Student: The target is a putative six-bladed beta-propeller-like protein from Sordariomycetidae: MAIPANSALQIGINGIKVFHGYLYWANSFEATIYRLKLDAKGYAAKGAKVEPVAVVDAAFIDDFTIDSTGVIWAATNLDNRVLAIKPFGENVVVEGSLTELTVAGDTAAAFGRLKADKKVLYVSTSGAEGAPVNGTITEGGKVVAIDTSGFKL

The starting nanobody is: QVQLQESGGGLVQAGGSLRLSCAASGSFDSLIVMGWYRQAPGKEREFVATIKSSGSTIYADSVKGRFTISRDNAKNTVYLQMNSLKPEDTAVYYCAVSVRDPDYPYYQRSYWGQGTQVTVSS

A model of the two together, with the target as the first chain:
């Protein structure tokens, strides 16, 4: 992990992923996910431009994962929510809110790798240490499992 | 349903200015993000600028310092003030918005306008 879960230090870029010939990353405080076209050797393709694929209504994006259909599943850390995001499209709150501890201080998300849990999104949390629920309420960090098998975006 | 009405495009000489407007109407809880994209003939769509309901803005590097995005929340309208226009700014400019769905408030839905032509002559 590049950033400790309890750190007050914030960096500008999080969640670097490669998917279908593009590099994706988050600018955390802009709550914006960007992409850049790559060439066959993994360098920026000629003429490629950095473009935002999602600008979301959140204070922060920490880490994210991209499923096989290209949907982005993002941990919002300071917003205590997990989002499902269609690049250039809609997004939806999958779990959590500013007033709930369910995924409070979520920092990262990843899908299971086994047949039984490949539709289960595992989310790590800090318990809202950086932005306490209702200004005061925190908890210890945890891992939350979210069943996405019935989810459509 | 959300409807977008773009206006303000036209023909202008290099160095000139234009102001684009896009008014949103229809069924939504709130306008979350409003912005502008553009597409020149034979080229891919290109990001120009966005503005969040908080007032926070993002600009493409090619337009920083020349273009200013703003919004009037009372009119549900986003504006793009384009100064120091160059021939390479010639494109169809599309308004794009995302809204909170009035019936499903956890959803942020996206809508696109039909576009307005901007032509910058040298």
């Amino acid at each position: 992990m590049a950033i400790p879960a309890n750190s007050a230090l914030q960096i500008g870029i999080n969640g670097i992923k490669v998917f279908h010939g593009y590099l994706y990353w988050a600018n955390s405080f802009e709550a914006t996910i960007y992409r850049l076209k790559l060439d066959a050797k993994g360098y920026a393709a000629k003429g490629a431009k950095v473009e935002p694929v999602a600008v979301v209504d959140a204070a922060f994006i920490d880490d994210f994962t991209i499923d096989s259909t290209g949907v982005i599943w993002a941990a919002t850390n300071l917003d205590n929510r997990v989002l499902a995001i269609k690049p250039f499209g809609e997004n939806v709150v999958v779990e959590g809110s500013l007033t709930e501890l369910t995924v409070a201080g979520d920092t990262a998300a990843a899908f299971g790798r086994l047949k039984a849990d490949k539709k289960v999104l595992y989310v790590s949390t800090s318990g809202a240490e950086g932005a306490p629920v209702n200004g005061t309420i925190t908890e210890g960090g945890k891992v939350v499992a979210i069943d996405t098998s019935g989810f459509k975006l | 349903q959300v409807q977008l009405q773009e206006s303000g495009g036209g023909l202008v000489q290099a160095g000139g200015s234009l102001r684009l407007s896009c008014a949103a109407s229809g069924s939504f809880d709130s306008l979350i993000v409003m912005g502008w994209y553009r597409q020149a003939p034979g080229k891919e769509r290109e990001f120009v600028a966005t503005i969040k309901s908080s007032g926070s803005t993002i600009y493409a590097d090619s337009v920083k310092g020349r273009f200013t995005i703003s919004r009037d929340n009372a009119k549900n309208t986003v504006y793009l003030q384009m100064n120091s226009l160059k021939p390479e700014d010639t494109a169809v400019y599309y308004c794009a918005v995302s809204v909170r769905d009035p019936d499903y408030p956890y959803y942020q839905r996206s809508y696109w306008g039909q576009g307005t032509q901007v032509t910058v002559s040298s």

How does it sit?

Tutor: All structures and binding effects here are computed, not measured. Numbering runs sequentially along each chain, without an antibody scheme. The binder's CDR3 loop, from Y106 to S110, lies along target G89 to V93, pairing backbones with a strand. Binder R109, R100 and E46 form salt bridges with target E90, D57 and K49, respectively. Binder V33 and K52 rest against target V55, and framework F47 meets target P52.

Student: The first trial combines I58L, Y107E and S110R. I58 grazes target E30, T32 and Y34, Y107 leans on target V92, and S110 hydrogen-bonds to target G89's backbone. Is affinity gained or lost?

Tutor: Predicted affinity falls sharply, with no reliable pose. Replacing an aromatic ring with a charge beside valine may be costly, but the swaps aren't separated.

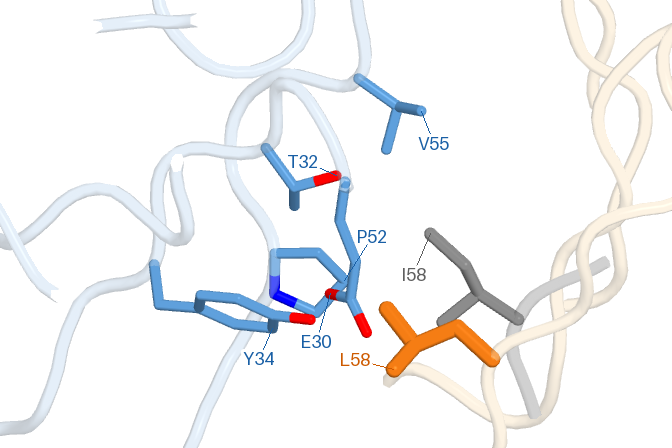
I58L near target E30, T32 and Y34, with the old side chain gray, the new one orange and target residues blue. Each close-up shows one of several predicted models, with close polar atoms joined by dashes; the description keeps to bonds found in a majority of the models.

Student: Next come Q108F and R109K. Q108 hydrogen-bonds to target N91 and the V55 backbone, while R109 pairs with target E90. Does the binder become less sticky?

Tutor: Yes, far less in the prediction, and its placement is uncertain. Phenylalanine cannot make glutamine's side-chain hydrogen bonds, and lysine has less reach than arginine. Either could matter.

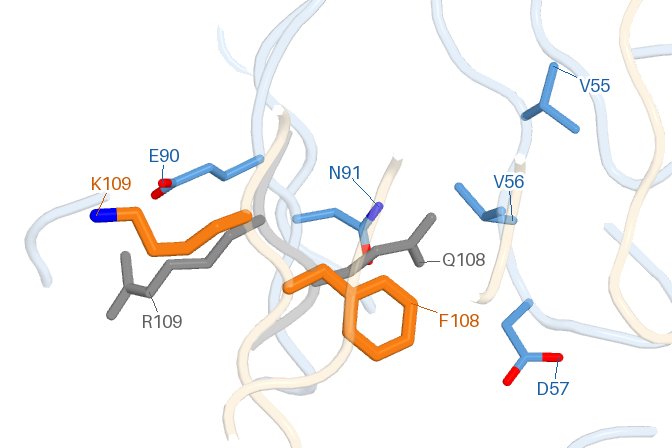
Q108F and R109K overlaid on the earlier pose, near target V55, E90 and N91.

Student: Y106 lies against target V93, and their backbones hydrogen-bond. Does Y106F retain less affinity?

Tutor: No, it is predicted to retain about the same, so the start remains the incumbent, the design to beat. Both contacts survive, suggesting that the hydroxyl is dispensable.

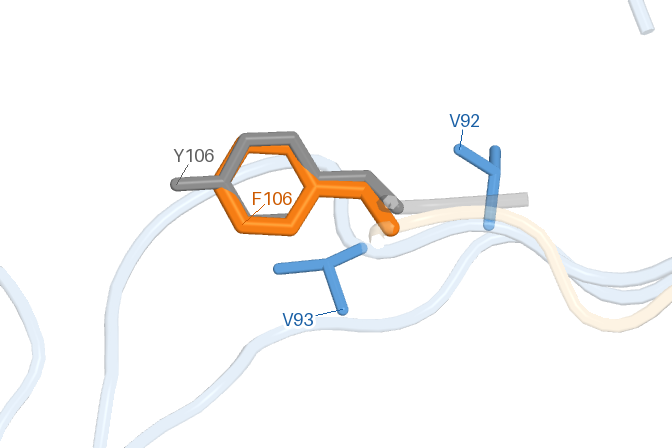
Y106F beside target V92 and V93.

Student: Y107D and R109Y replace the residues touching target V92 and E90. Is that an improvement?

Tutor: No, it's a large predicted step backward, without a convincing pose. Losing the ring, the salt bridge or both is the likely cause.

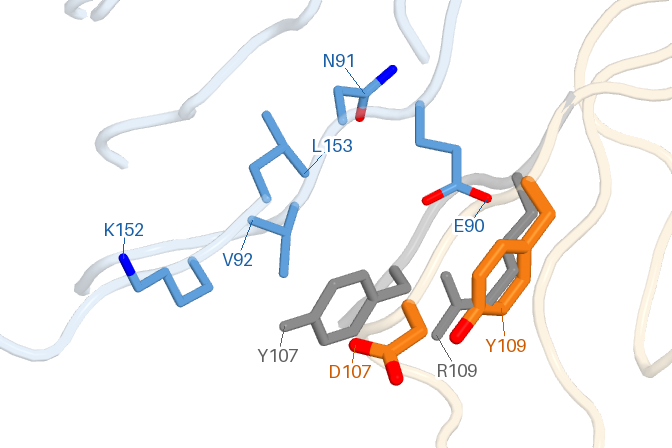
Y107D and R109Y overlaid on the earlier pose, near target E90, V92 and L153.

Student: I58M and S110I alter the light contact near target Y34 and the hydrogen bond to target G89. Harmful or helpful?

Tutor: Very harmful, as modelled, and no clear arrangement emerges. Isoleucine's branching close to the backbone might fit poorly, though I58M could also be responsible.

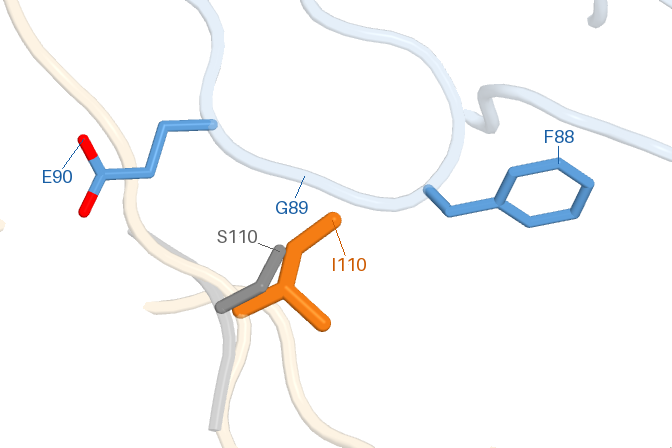
S110I overlaid on the earlier pose, near target F88, G89 and E90.

Student: R109Q alone changes the salt-bridge partner of target E90. Does affinity rise or fall?

Tutor: Computed affinity falls steeply, leaving no dependable pose. Glutamine is polar but shorter and neutral, so arginine's charge or reach probably matters.

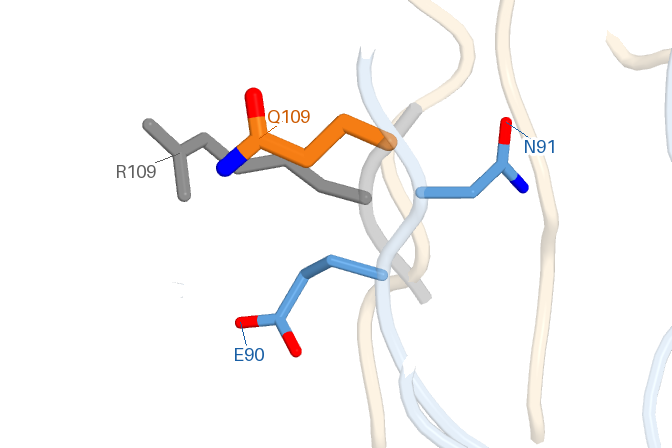
R109Q beside target E90 and N91.

Student: Consider K52N, I58T and Y107H. K52 touches target V55 and bonds to the target's E30 backbone, I58 brushes target Y34, and Y107 covers target V92. Is this less sticky?

Tutor: Yes, it is expected to be much less sticky, and cannot be placed reliably. Each side chain shrinks, which may loosen packing, but no single swap can be blamed.

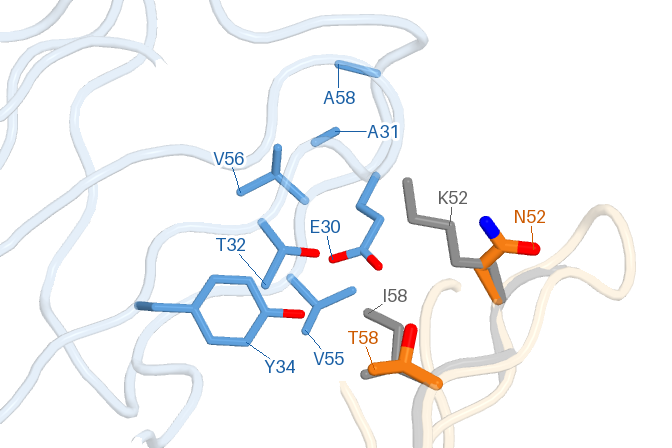
I58T and K52N overlaid on the earlier pose, near target E30, Y34 and V55.

Student: P102R changes a CDR3 residue with no steady target contact. Does it hold less affinity than the incumbent?

Tutor: No, it holds more predicted affinity and becomes the incumbent. R102 has no steady partner either, so contacts don't explain the gain. Removing proline might let the loop settle differently.

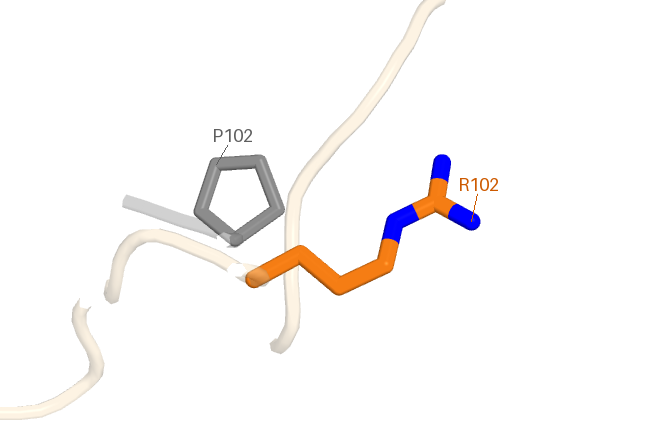
P102R, with no target residue close enough to draw.

Student: In this incumbent, Q108 hydrogen-bonds to target N91 and the backbones of target V55 and D57. Is Q108K an improvement?

Tutor: No, it's a major predicted setback, with no trustworthy pose. Glutamine's amide both donates and accepts hydrogen bonds, apparently linking neighbouring target strands. Lysine's side chain only donates, and it brings a charge.

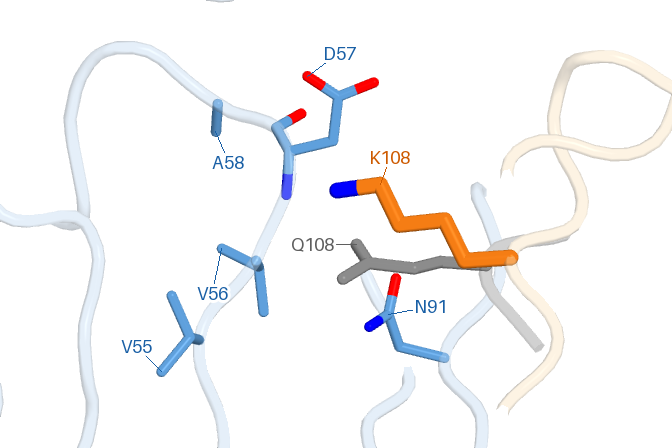
Q108K overlaid on the earlier pose, near target V55, D57 and N91.

Student: What about V33T, S98V and R100Y? V33 touches target V55, S98 has no steady contact, and R100 pairs with target D57. Do they help or harm?

Tutor: They badly harm the modelled complex, leaving its geometry unresolved. The lost salt bridge is a plausible cause, though this trial doesn't isolate it.

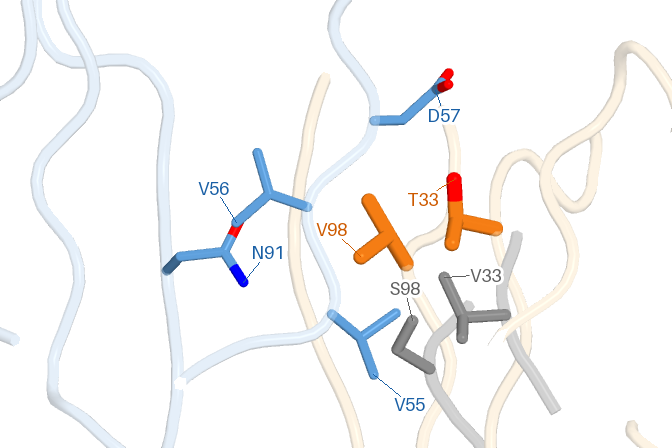
V33T and S98V near target V55, D57 and N91.

Student: Now take Y104N, Y106I and S110Y. Y104 lacks a steady partner, Y106 meets target V93, and S110 bonds to target G89. Is affinity gained or lost?

Tutor: Predicted affinity is gained, and all three swaps join the incumbent. N104 still lacks a partner. I106 keeps the backbone bond and touches both target V92 and V93. Y110 gives up serine's hydrogen bond but lies against target F88 and G89. Binder R100 and Q108 also pack against target D57, although R100 now sits near the target's like-charged R81. Broader packing may explain the shared gain.

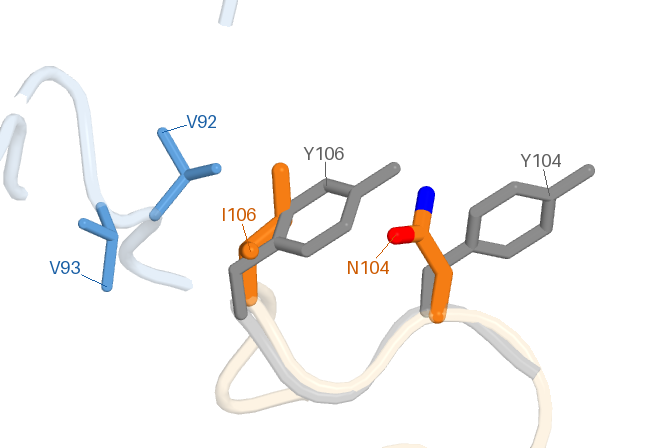
Y106I and Y104N, with target V92 and V93.

Student: Y107S alone replaces the ring on target V92. Does stickiness drop?

Tutor: Yes, greatly in the prediction, and no pose is convincing. Serine keeps a hydroxyl, so the missing aromatic surface is the likely problem.

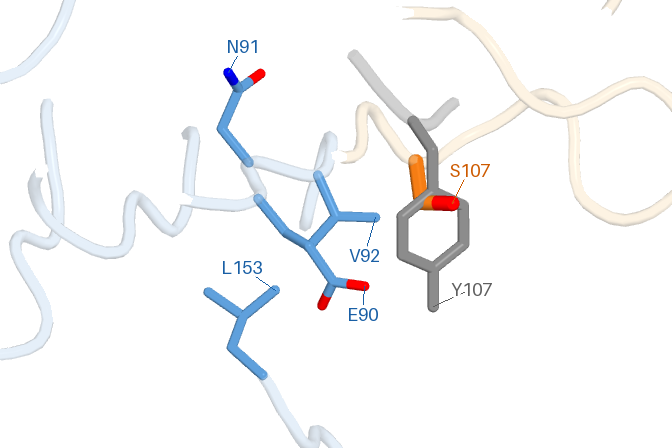
Y107S near target E90, V92 and L153.

Student: With K52T, I58Y and R100N, the old residues contact target E30 and V55, skim target Y34, and pair with target D57, respectively. Is less affinity retained?

Tutor: Yes, far less is predicted, with no settled placement. Shortening K52 and R100 probably sacrifices their polar contacts, though the bulkier Y58 could contribute.

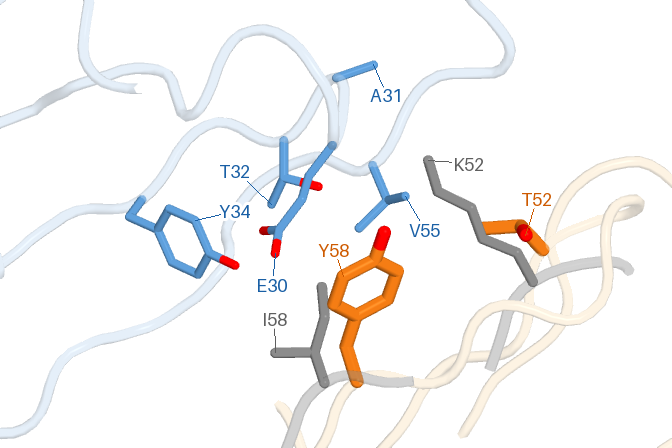
K52T and I58Y near target E30, Y34 and V55.

Student: V33A and I106E change the residues against target V55 and against target V92 and V93. Do they improve on the incumbent?

Tutor: Yes, they are a predicted improvement, and both carry forward. A33 and E106 keep those contacts, including the backbone bond. Binder Y107 gains packing against target E90, while Q108 loses its packing against target D57. These small shifts don't clearly explain the gain or show which swap supplies it.

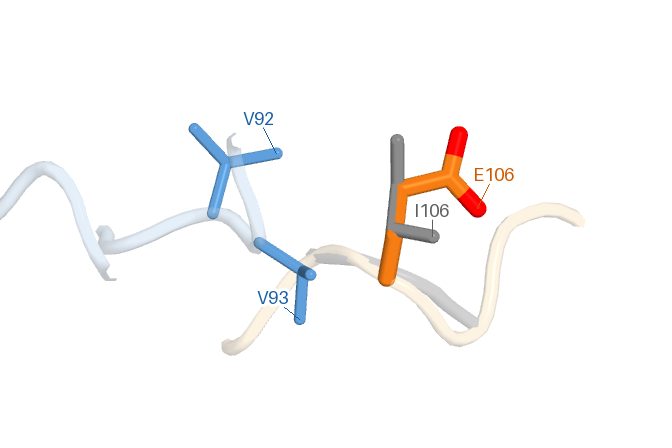
I106E beside target V92 and V93.

Student: How about T50V, S98G and Y110F? T50 and S98 just graze target V55, and Y110 rests on target F88 and G89. Harmful or helpful?

Tutor: Harmful in the prediction, so the incumbent stays. F110 keeps its packing, but V50 and G98 have no steady contact. Binder R109 takes over from Y107 in packing against target E90. The lost light contacts, glycine's flexibility or the missing tyrosine hydroxyl could each contribute.

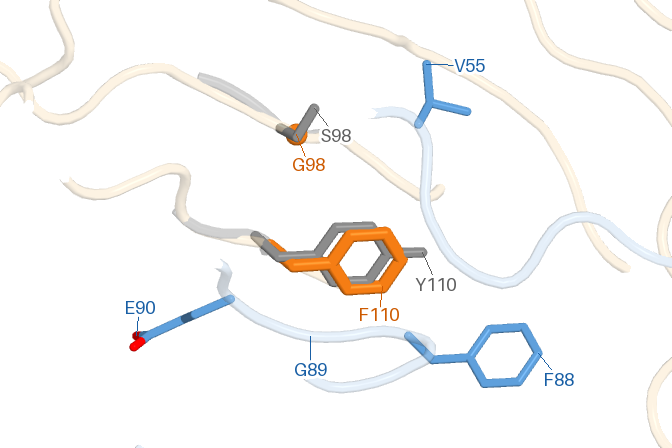
Y110F and S98G, with target V55, F88 and G89.

Student: Which design comes out best overall?

Tutor: The one carrying V33A, P102R, Y104N, Y106E and S110Y. It is predicted to bind far better than the start, with a confidently modelled interface: QVQLQESGGGLVQAGGSLRLSCAASGSFDSLIAMGWYRQAPGKEREFVATIKSSGSTIYADSVKGRFTISRDNAKNTVYLQMNSLKPEDTAVYYCAVSVRDRDNPEYQRYYWGQGTQVTVSS

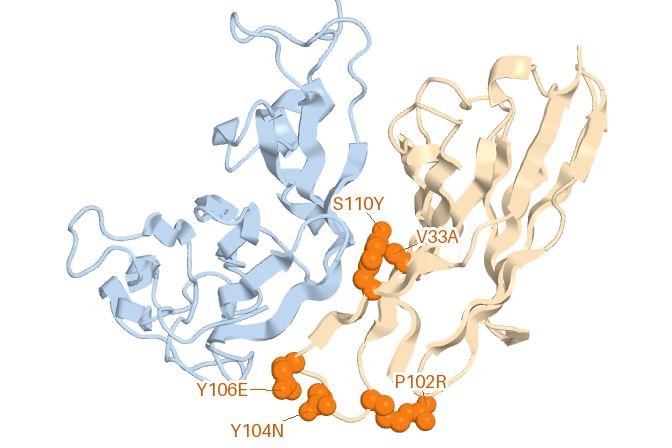
The whole final complex, with the target pale blue, the binder pale orange and side chains that differ from the start as orange spheres.

Student: What does this target want from a binder?

Tutor: The predictions favor a CDR3 paired with the target's E90 to V93 strand. Single swaps give the clearest evidence for three binder residues: aromatic Y107 against target V92, Q108's amide between target N91 and the V55 backbone, and positive R109 facing target E90.

Binder position 106 accepts aromatic, aliphatic or acidic side chains, probably because its hydrogen bond uses the backbone. Arginine is favored over proline at 102, while A33, N104 and Y110 have support only in combination. Keeping binder K52 for target E30 and R100 for target D57 looks prudent, though that too rests on combined swaps. Above all, the predictions argue against a small or acidic residue at 107, lysine in place of the amide at 108, and loss of the arginine at 109.